A binder for this site on a TlpA family protein disulfide reductase, from a Gemmatimonadota bacterium, faces a problem of mixed chemistry. One helix presents glutamates, another presents arginines, and neighboring loops expose a tryptophan among small polar and nonpolar groups. Burying any of these charges costs water contacts that a partner must replace.

The target sequence, possibly one domain of the protein: MAAVLALATAPLAGQQVGSTATPITVTDLNGAEVRLDARAAGKPMLLEFWATWCEVCEALMPTVRAAHARFGQQVDFVGINVTVNESKARVARWVEREKPPYRVMYDARGVAVRAFEAPATSYVVIIDAAGVIRYTGIGEDQDLQAQLSKVVAR

The starting binder, a 120-residue nanobody: QVQLQESGGGLVQPGGSLRLSCAASGSFRSLYMMGWYRQAPGKQREQVATIDRSGDTDYADSVKGRFTISRDNAKNTVYLQMNSLKPEDTAVYYCNAVVSGRGGVNVVSWGQGTQVTVSS

All structures and binding outcomes here came from computation, with none measured by experiment. Residues are numbered sequentially along each chain, not by an antibody scheme. Every mutation was made in the nanobody and compared with the working design, the best one up to that point.

## Trial 1: V98→P

Binder V98, in CDR3, rested against target W53 and N85. With proline there, the modelled interaction got stronger, and the mutation was kept. P98 touched only W53 in a shifted pose, and binder Q47 lost its hydrogen bond to the backbone of target E86. The contacts did not explain the gain, though proline may have stiffened the loop in a useful shape.

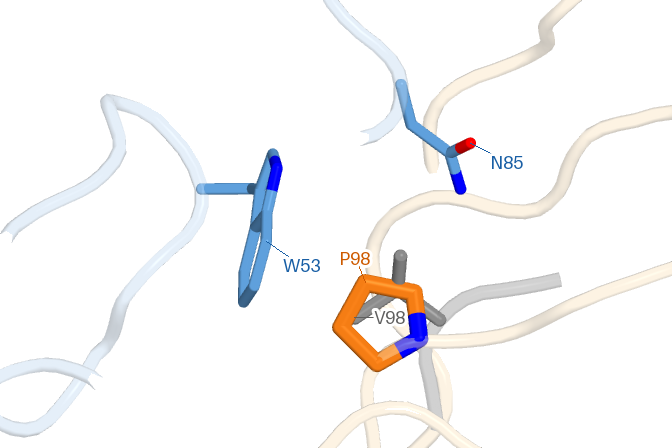
V98→P near target W53 and N85, with the old side chain gray, the new one orange and target residues blue. Throughout, dashed lines are the polar contacts of just the one model drawn; only those that persist from model to model count as bonds in the text.

## Trial 2: P98→I and G104→N

In CDR3, P98 lay against target W53, while G104 grazed target V56. Computed binding went down when both were replaced. The pose shifted, I98 reached target N85 as well as W53, and N104 still only grazed V56. Added contact was therefore no guarantee of improvement. Losing proline's backbone constraint may have mattered, but the mutations were not separated.

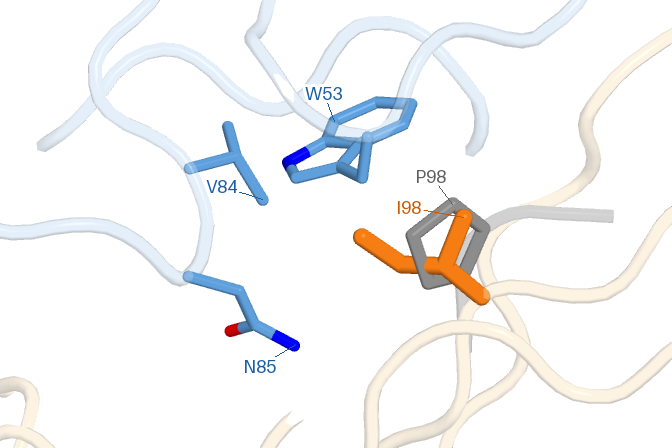
P98→I beside target W53, V84 and N85.

## Trial 3: Y32→L and D52→F

CDR1 residue Y32 packed against target E55 and hydrogen-bonded to it, and D52 in CDR2 formed a salt bridge with target R90. The double mutation was strongly disfavored by the calculation, which found no reliable pose. Both replacements put hydrocarbon where polar groups had met target charges, a plausible cost that could not be assigned to either alone.

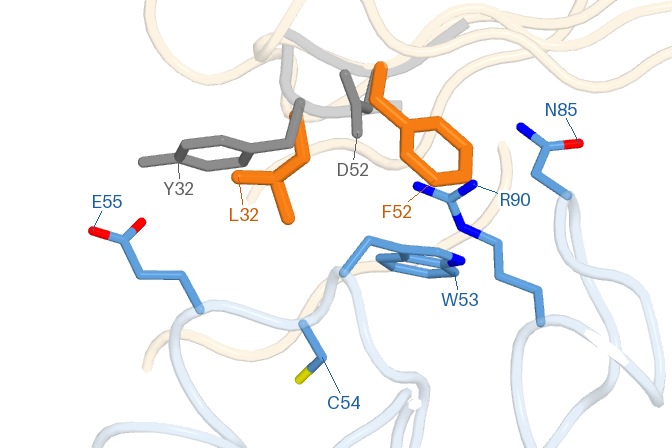
Y32→L and D52→F, laid onto the earlier pose, with target W53, E55 and R90.

## Trial 4: N96→Y and S100→V

At the base of CDR3, N96 hydrogen-bonded to target N85, whereas S100, further along, had no stable partner. The modelled interaction weakened, and the variant could not be placed with confidence. Tyrosine may have been too bulky to replace the amide-to-amide bond, although valine could also have disturbed the loop.

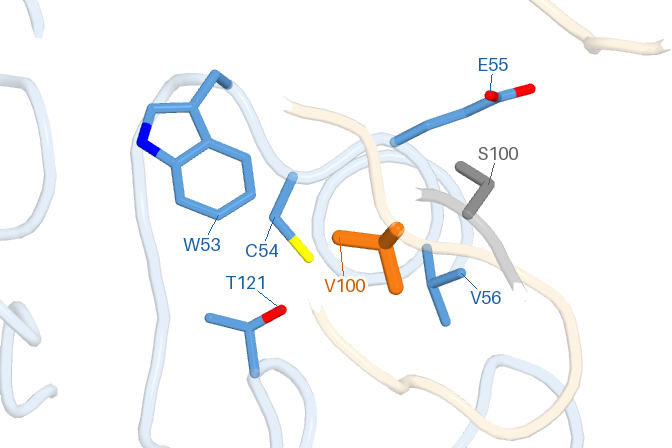
S100→V near target W53, E55, V56 and T121.

## Trial 5: Y32→G and D58→E

Y32 still engaged target E55, and D58 in CDR2 hydrogen-bonded to target S87. This pair was expected to enhance affinity and joined the working design.

Binder E58 kept the S87 bond, packed against target R90 and R93, bonded to the R90 backbone and formed a salt bridge with R93. G32 merely brushed target W53, but the pose shifted so that binder R29 paired with target E140, and both R29 and binder S30 met target E55. Binder Y37 and T50 lost contacts with target N85. Glutamate's reach and the room left by tyrosine may both have helped.

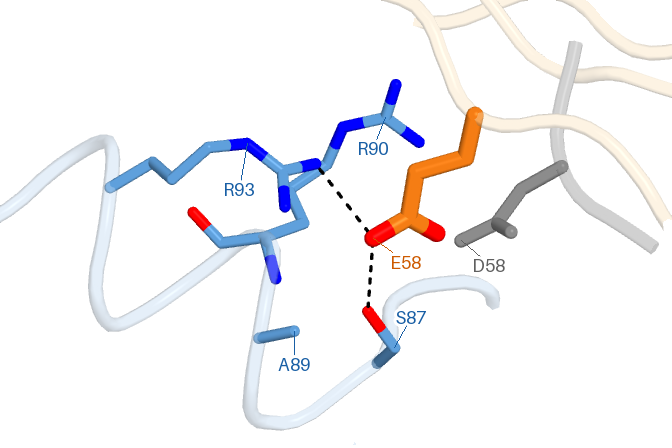
D58→E with target S87, R90 and R93.

## Trial 6: R53→S and P98→I

R53 in CDR2 formed a salt bridge with the target's E58, and P98 now touched both target W53 and N85. Computed binding fell sharply. In a different pose, S53 had no lasting contact and I98 retained only W53. The lost charge pair was a likely cause, though removing proline may have contributed.

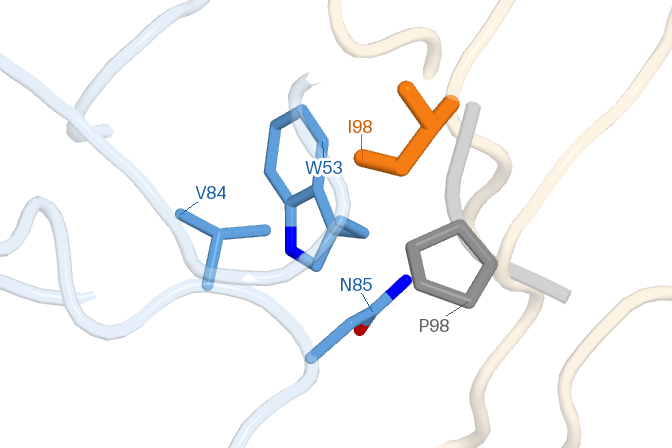
P98→I next to target W53, V84 and N85.

## Trial 7: V99→I

V99 in CDR3 made only glancing contact with target W53. The modelled interaction was essentially unchanged, and valine stayed. Isoleucine touched W53 just as lightly, suggesting that its extra carbon found nothing to fill.

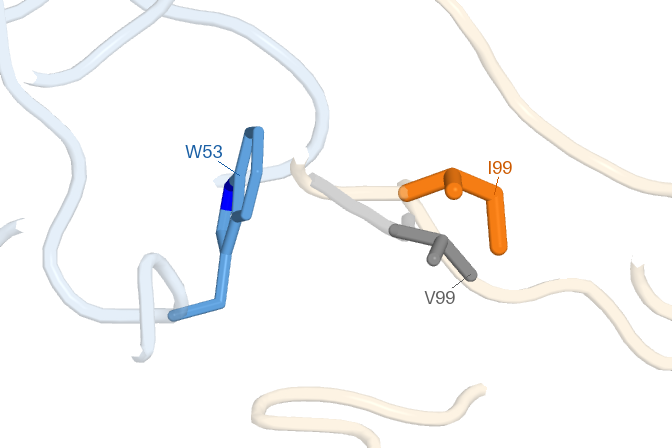
V99→I alongside target W53.

## Trial 8: R53→K and S100→K

Binder R53 paired with target E58, and S100 had by now acquired a hydrogen bond to target T121. The calculation heavily disfavored the two lysines. Both formed salt bridges with target E55 in a shifted pose, while binder R29 and S30 lost their contacts with target E55 and E140. The new charge pairs apparently displaced a better arrangement.

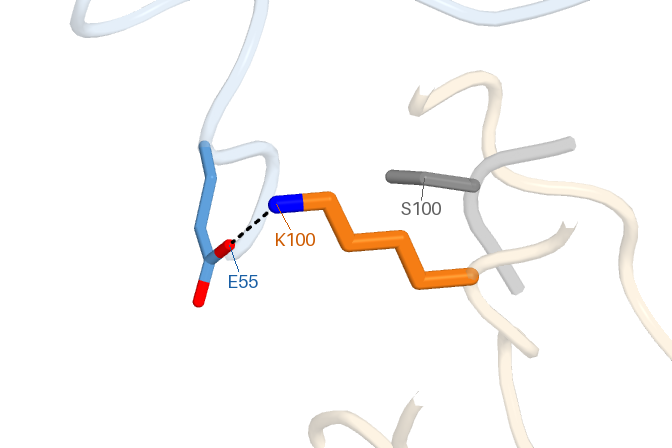
S100→K with target E55, the old binder laid onto the new pose.

## Trial 9: E58→K

The binder's E58 bonded to target S87 and lay against target R90 and R93. Reversing its charge was expected to reduce affinity greatly. No dependable pose emerged, probably because lysine faced two arginines that repelled it.

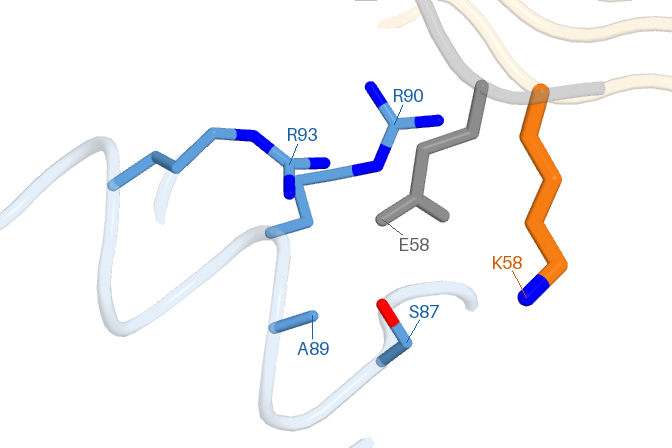
Binder E58→K with target S87, R90 and R93.

## Trial 10: D56→I and V99→I

D56 in CDR2 formed salt bridges with target R90 and R93, and its backbone also bonded to R90. V99 skimmed target W53. The modelled interaction became much weaker, with no trustworthy pose. Since V99→I alone had been neutral, D56→I was the likely cause, removing a counter-charge shared by two arginines.

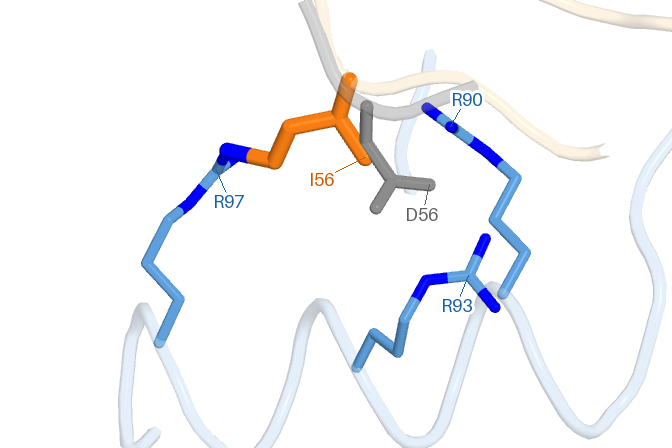
D56→I near target R90, R93 and R97.

## Trial 11: R29→S and N106→D

R29 in CDR1 lay against target E55 and paired with target E140. N106 in CDR3 packed against target W53 and hydrogen-bonded to target T121. Computed binding dropped steeply. S29 had no steady partner, and D106 only grazed target P119 and A120. The shifted nanobody gained contacts with target N85 but lost the bonds from binder T50 to target R90. Without R29, it may have lacked an anchor, though neither mutation was tested alone.

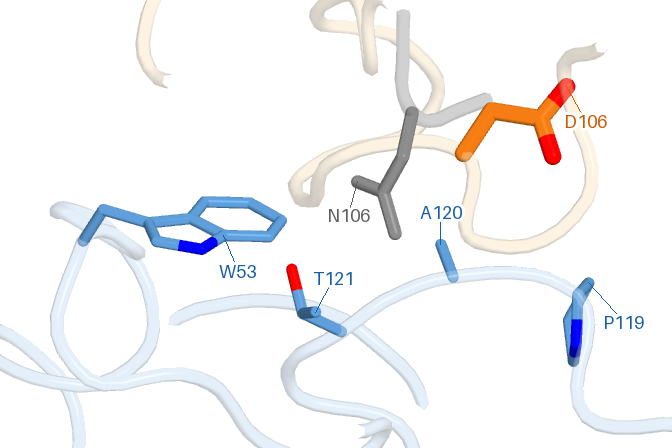
N106→D among target W53, P119, A120 and T121.

## Trial 12: R53→N

This trial changed only binder R53, the partner of target E58. The modelled interaction weakened greatly. N53 scarcely reached target E55, and the pose shifted, gaining bonds to target N85 while binder R29 and S30 lost their hold. Serine, lysine and asparagine had now all appeared here in much poorer variants, suggesting that arginine's long reach and broad charged group helped set the pose.

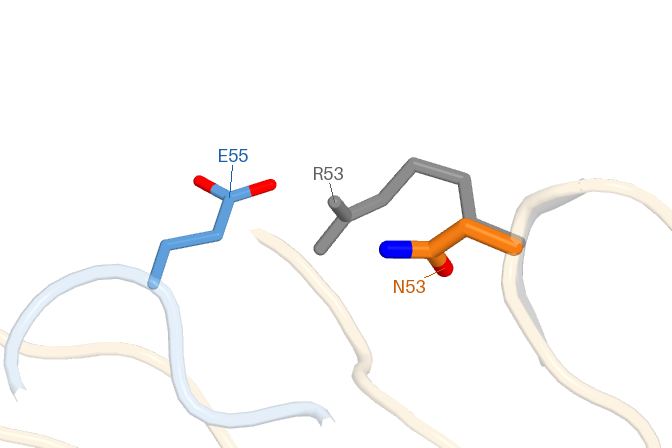
R53→N with target E55, the old binder laid onto the new pose.

## Trial 13: G104→N and N106→D

G104 lightly touched target P119 and A120, while N106 contacted target W53 and T121. The calculation favored this pair, and both mutations were carried forward.

N104 barely met A120, but D106 nestled against target L5, W53, A120 and T121, hydrogen-bonding to both the side chain and backbone of T121. Binder S100 gained a bond to the backbone of target E55, although binder R29 stopped packing against that residue. The carboxylate probably suited the donors of T121. Each mutation had earlier appeared in a poorer variant, so any benefit seemed to depend on context, and neither earned sole credit.

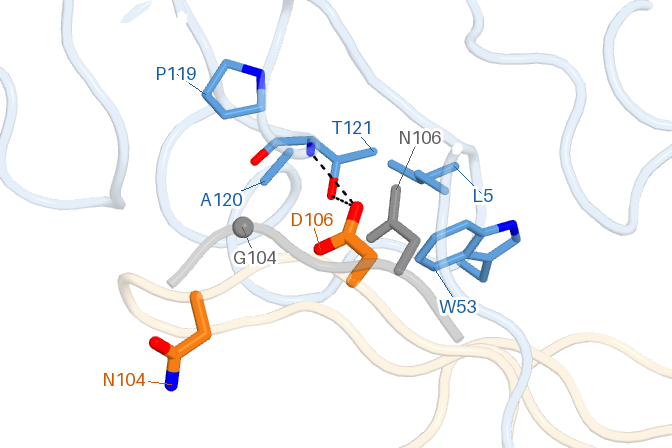
N106→D and G104→N with target L5, W53, A120 and T121.

## Trial 14: E58→D

Binder E58 bonded to target S87 and made both packing contacts and salt bridges with target R90 and R93. Shortening it lowered computed binding. D58 preserved the hydrogen bond and both salt bridges but lost the packing, and a new bridge from binder D52 to R90 did not compensate. Glutamate's extra methylene evidently added something beyond charge.

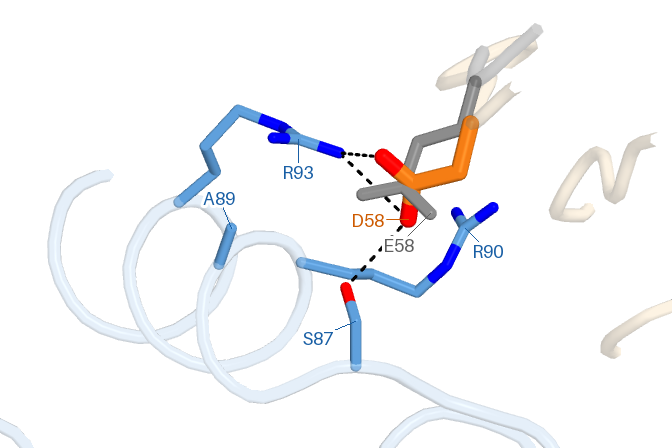
Binder E58→D with target S87, R90 and R93.

## Trial 15: S100→T and V107→L

In CDR3, S100 bonded to the backbone of target E55 and touched target V56, while V107 packed against target V4. These conservative changes were expected to reduce affinity substantially. T100 lost the hydrogen bond and made only faint contacts, and L107 had no stable partner. Both positions may have had little room for another carbon.

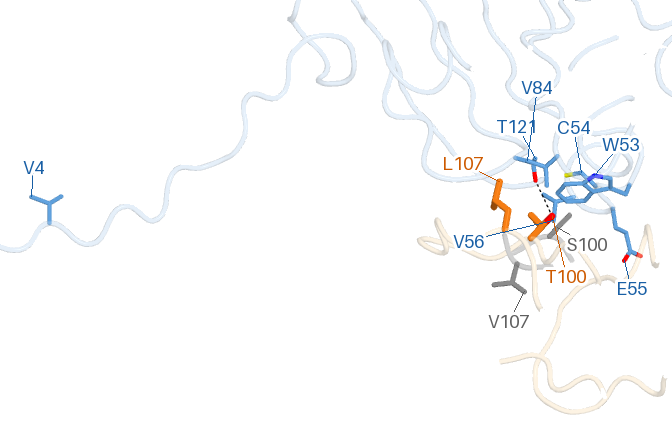
S100→T and V107→L near target V4, E55 and V56.

## Trial 16: P98→S and V99→I

P98 sat against target W53 and N85, with V99 at the edge of W53. The modelled interaction was far weaker. S98 kept only W53, and I99 lost contact. Despite new contacts elsewhere, the shifted pose broke the bonds from binder D52 to target R97 and from binder S100 to target E55. Given the earlier neutrality of V99→I, a loop loosened by losing proline was the likelier explanation.

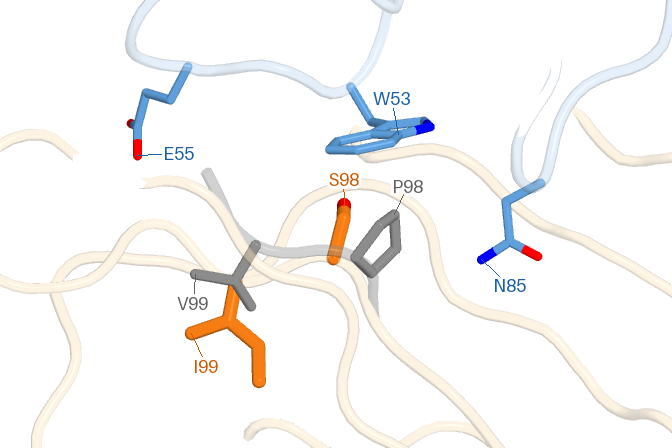
P98→S and V99→I with target W53, E55 and N85.

## What the target wants

The best design came from trial 13 and carried Y32→G, D58→E, V98→P, G104→N and N106→D. Its interface was confidently modelled, and its computed binding was far stronger than that of the start.

Its sequence: QVQLQESGGGLVQPGGSLRLSCAASGSFRSLGMMGWYRQAPGKQREQVATIDRSGDTEYADSVKGRFTISRDNAKNTVYLQMNSLKPEDTAVYYCNAPVSGRGNVDVVSWGQGTQVTVSS

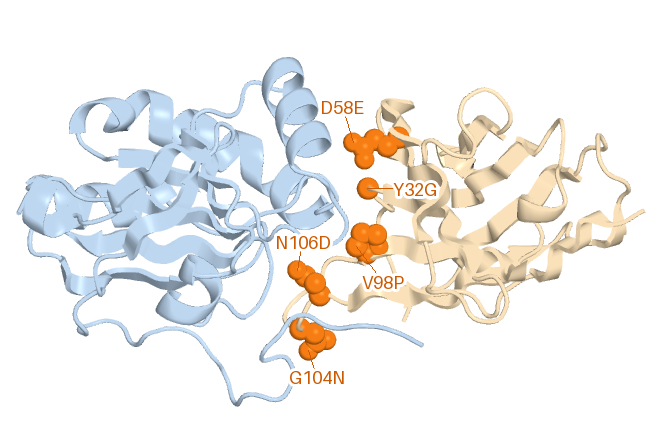
The final complex, with the target pale blue, the binder pale orange and side chains that differ from the start as orange spheres.

The predictions favored charges matched in both sign and reach. Binder D52, D56 and E58 met target R97, R90 and R93, with glutamate preferred over aspartate at position 58. Binder R53 paired with target E58, and binder R29 with target E140.

In CDR3, the favored arrangement put proline at 98 against target W53 and N85, a small serine at 100 beside the target E55 backbone, aspartate at 106 against target T121, and valine at 107 against target V4. Binder G32 and N104 made little direct contact, and their separate value remained unknown.

The calculations argued against positive or hydrophobic replacements for the acids facing the arginine helix, and against giving up binder R53 or P98. Removing R29 and enlarging S100 or V107 also fared poorly, though only in paired mutations.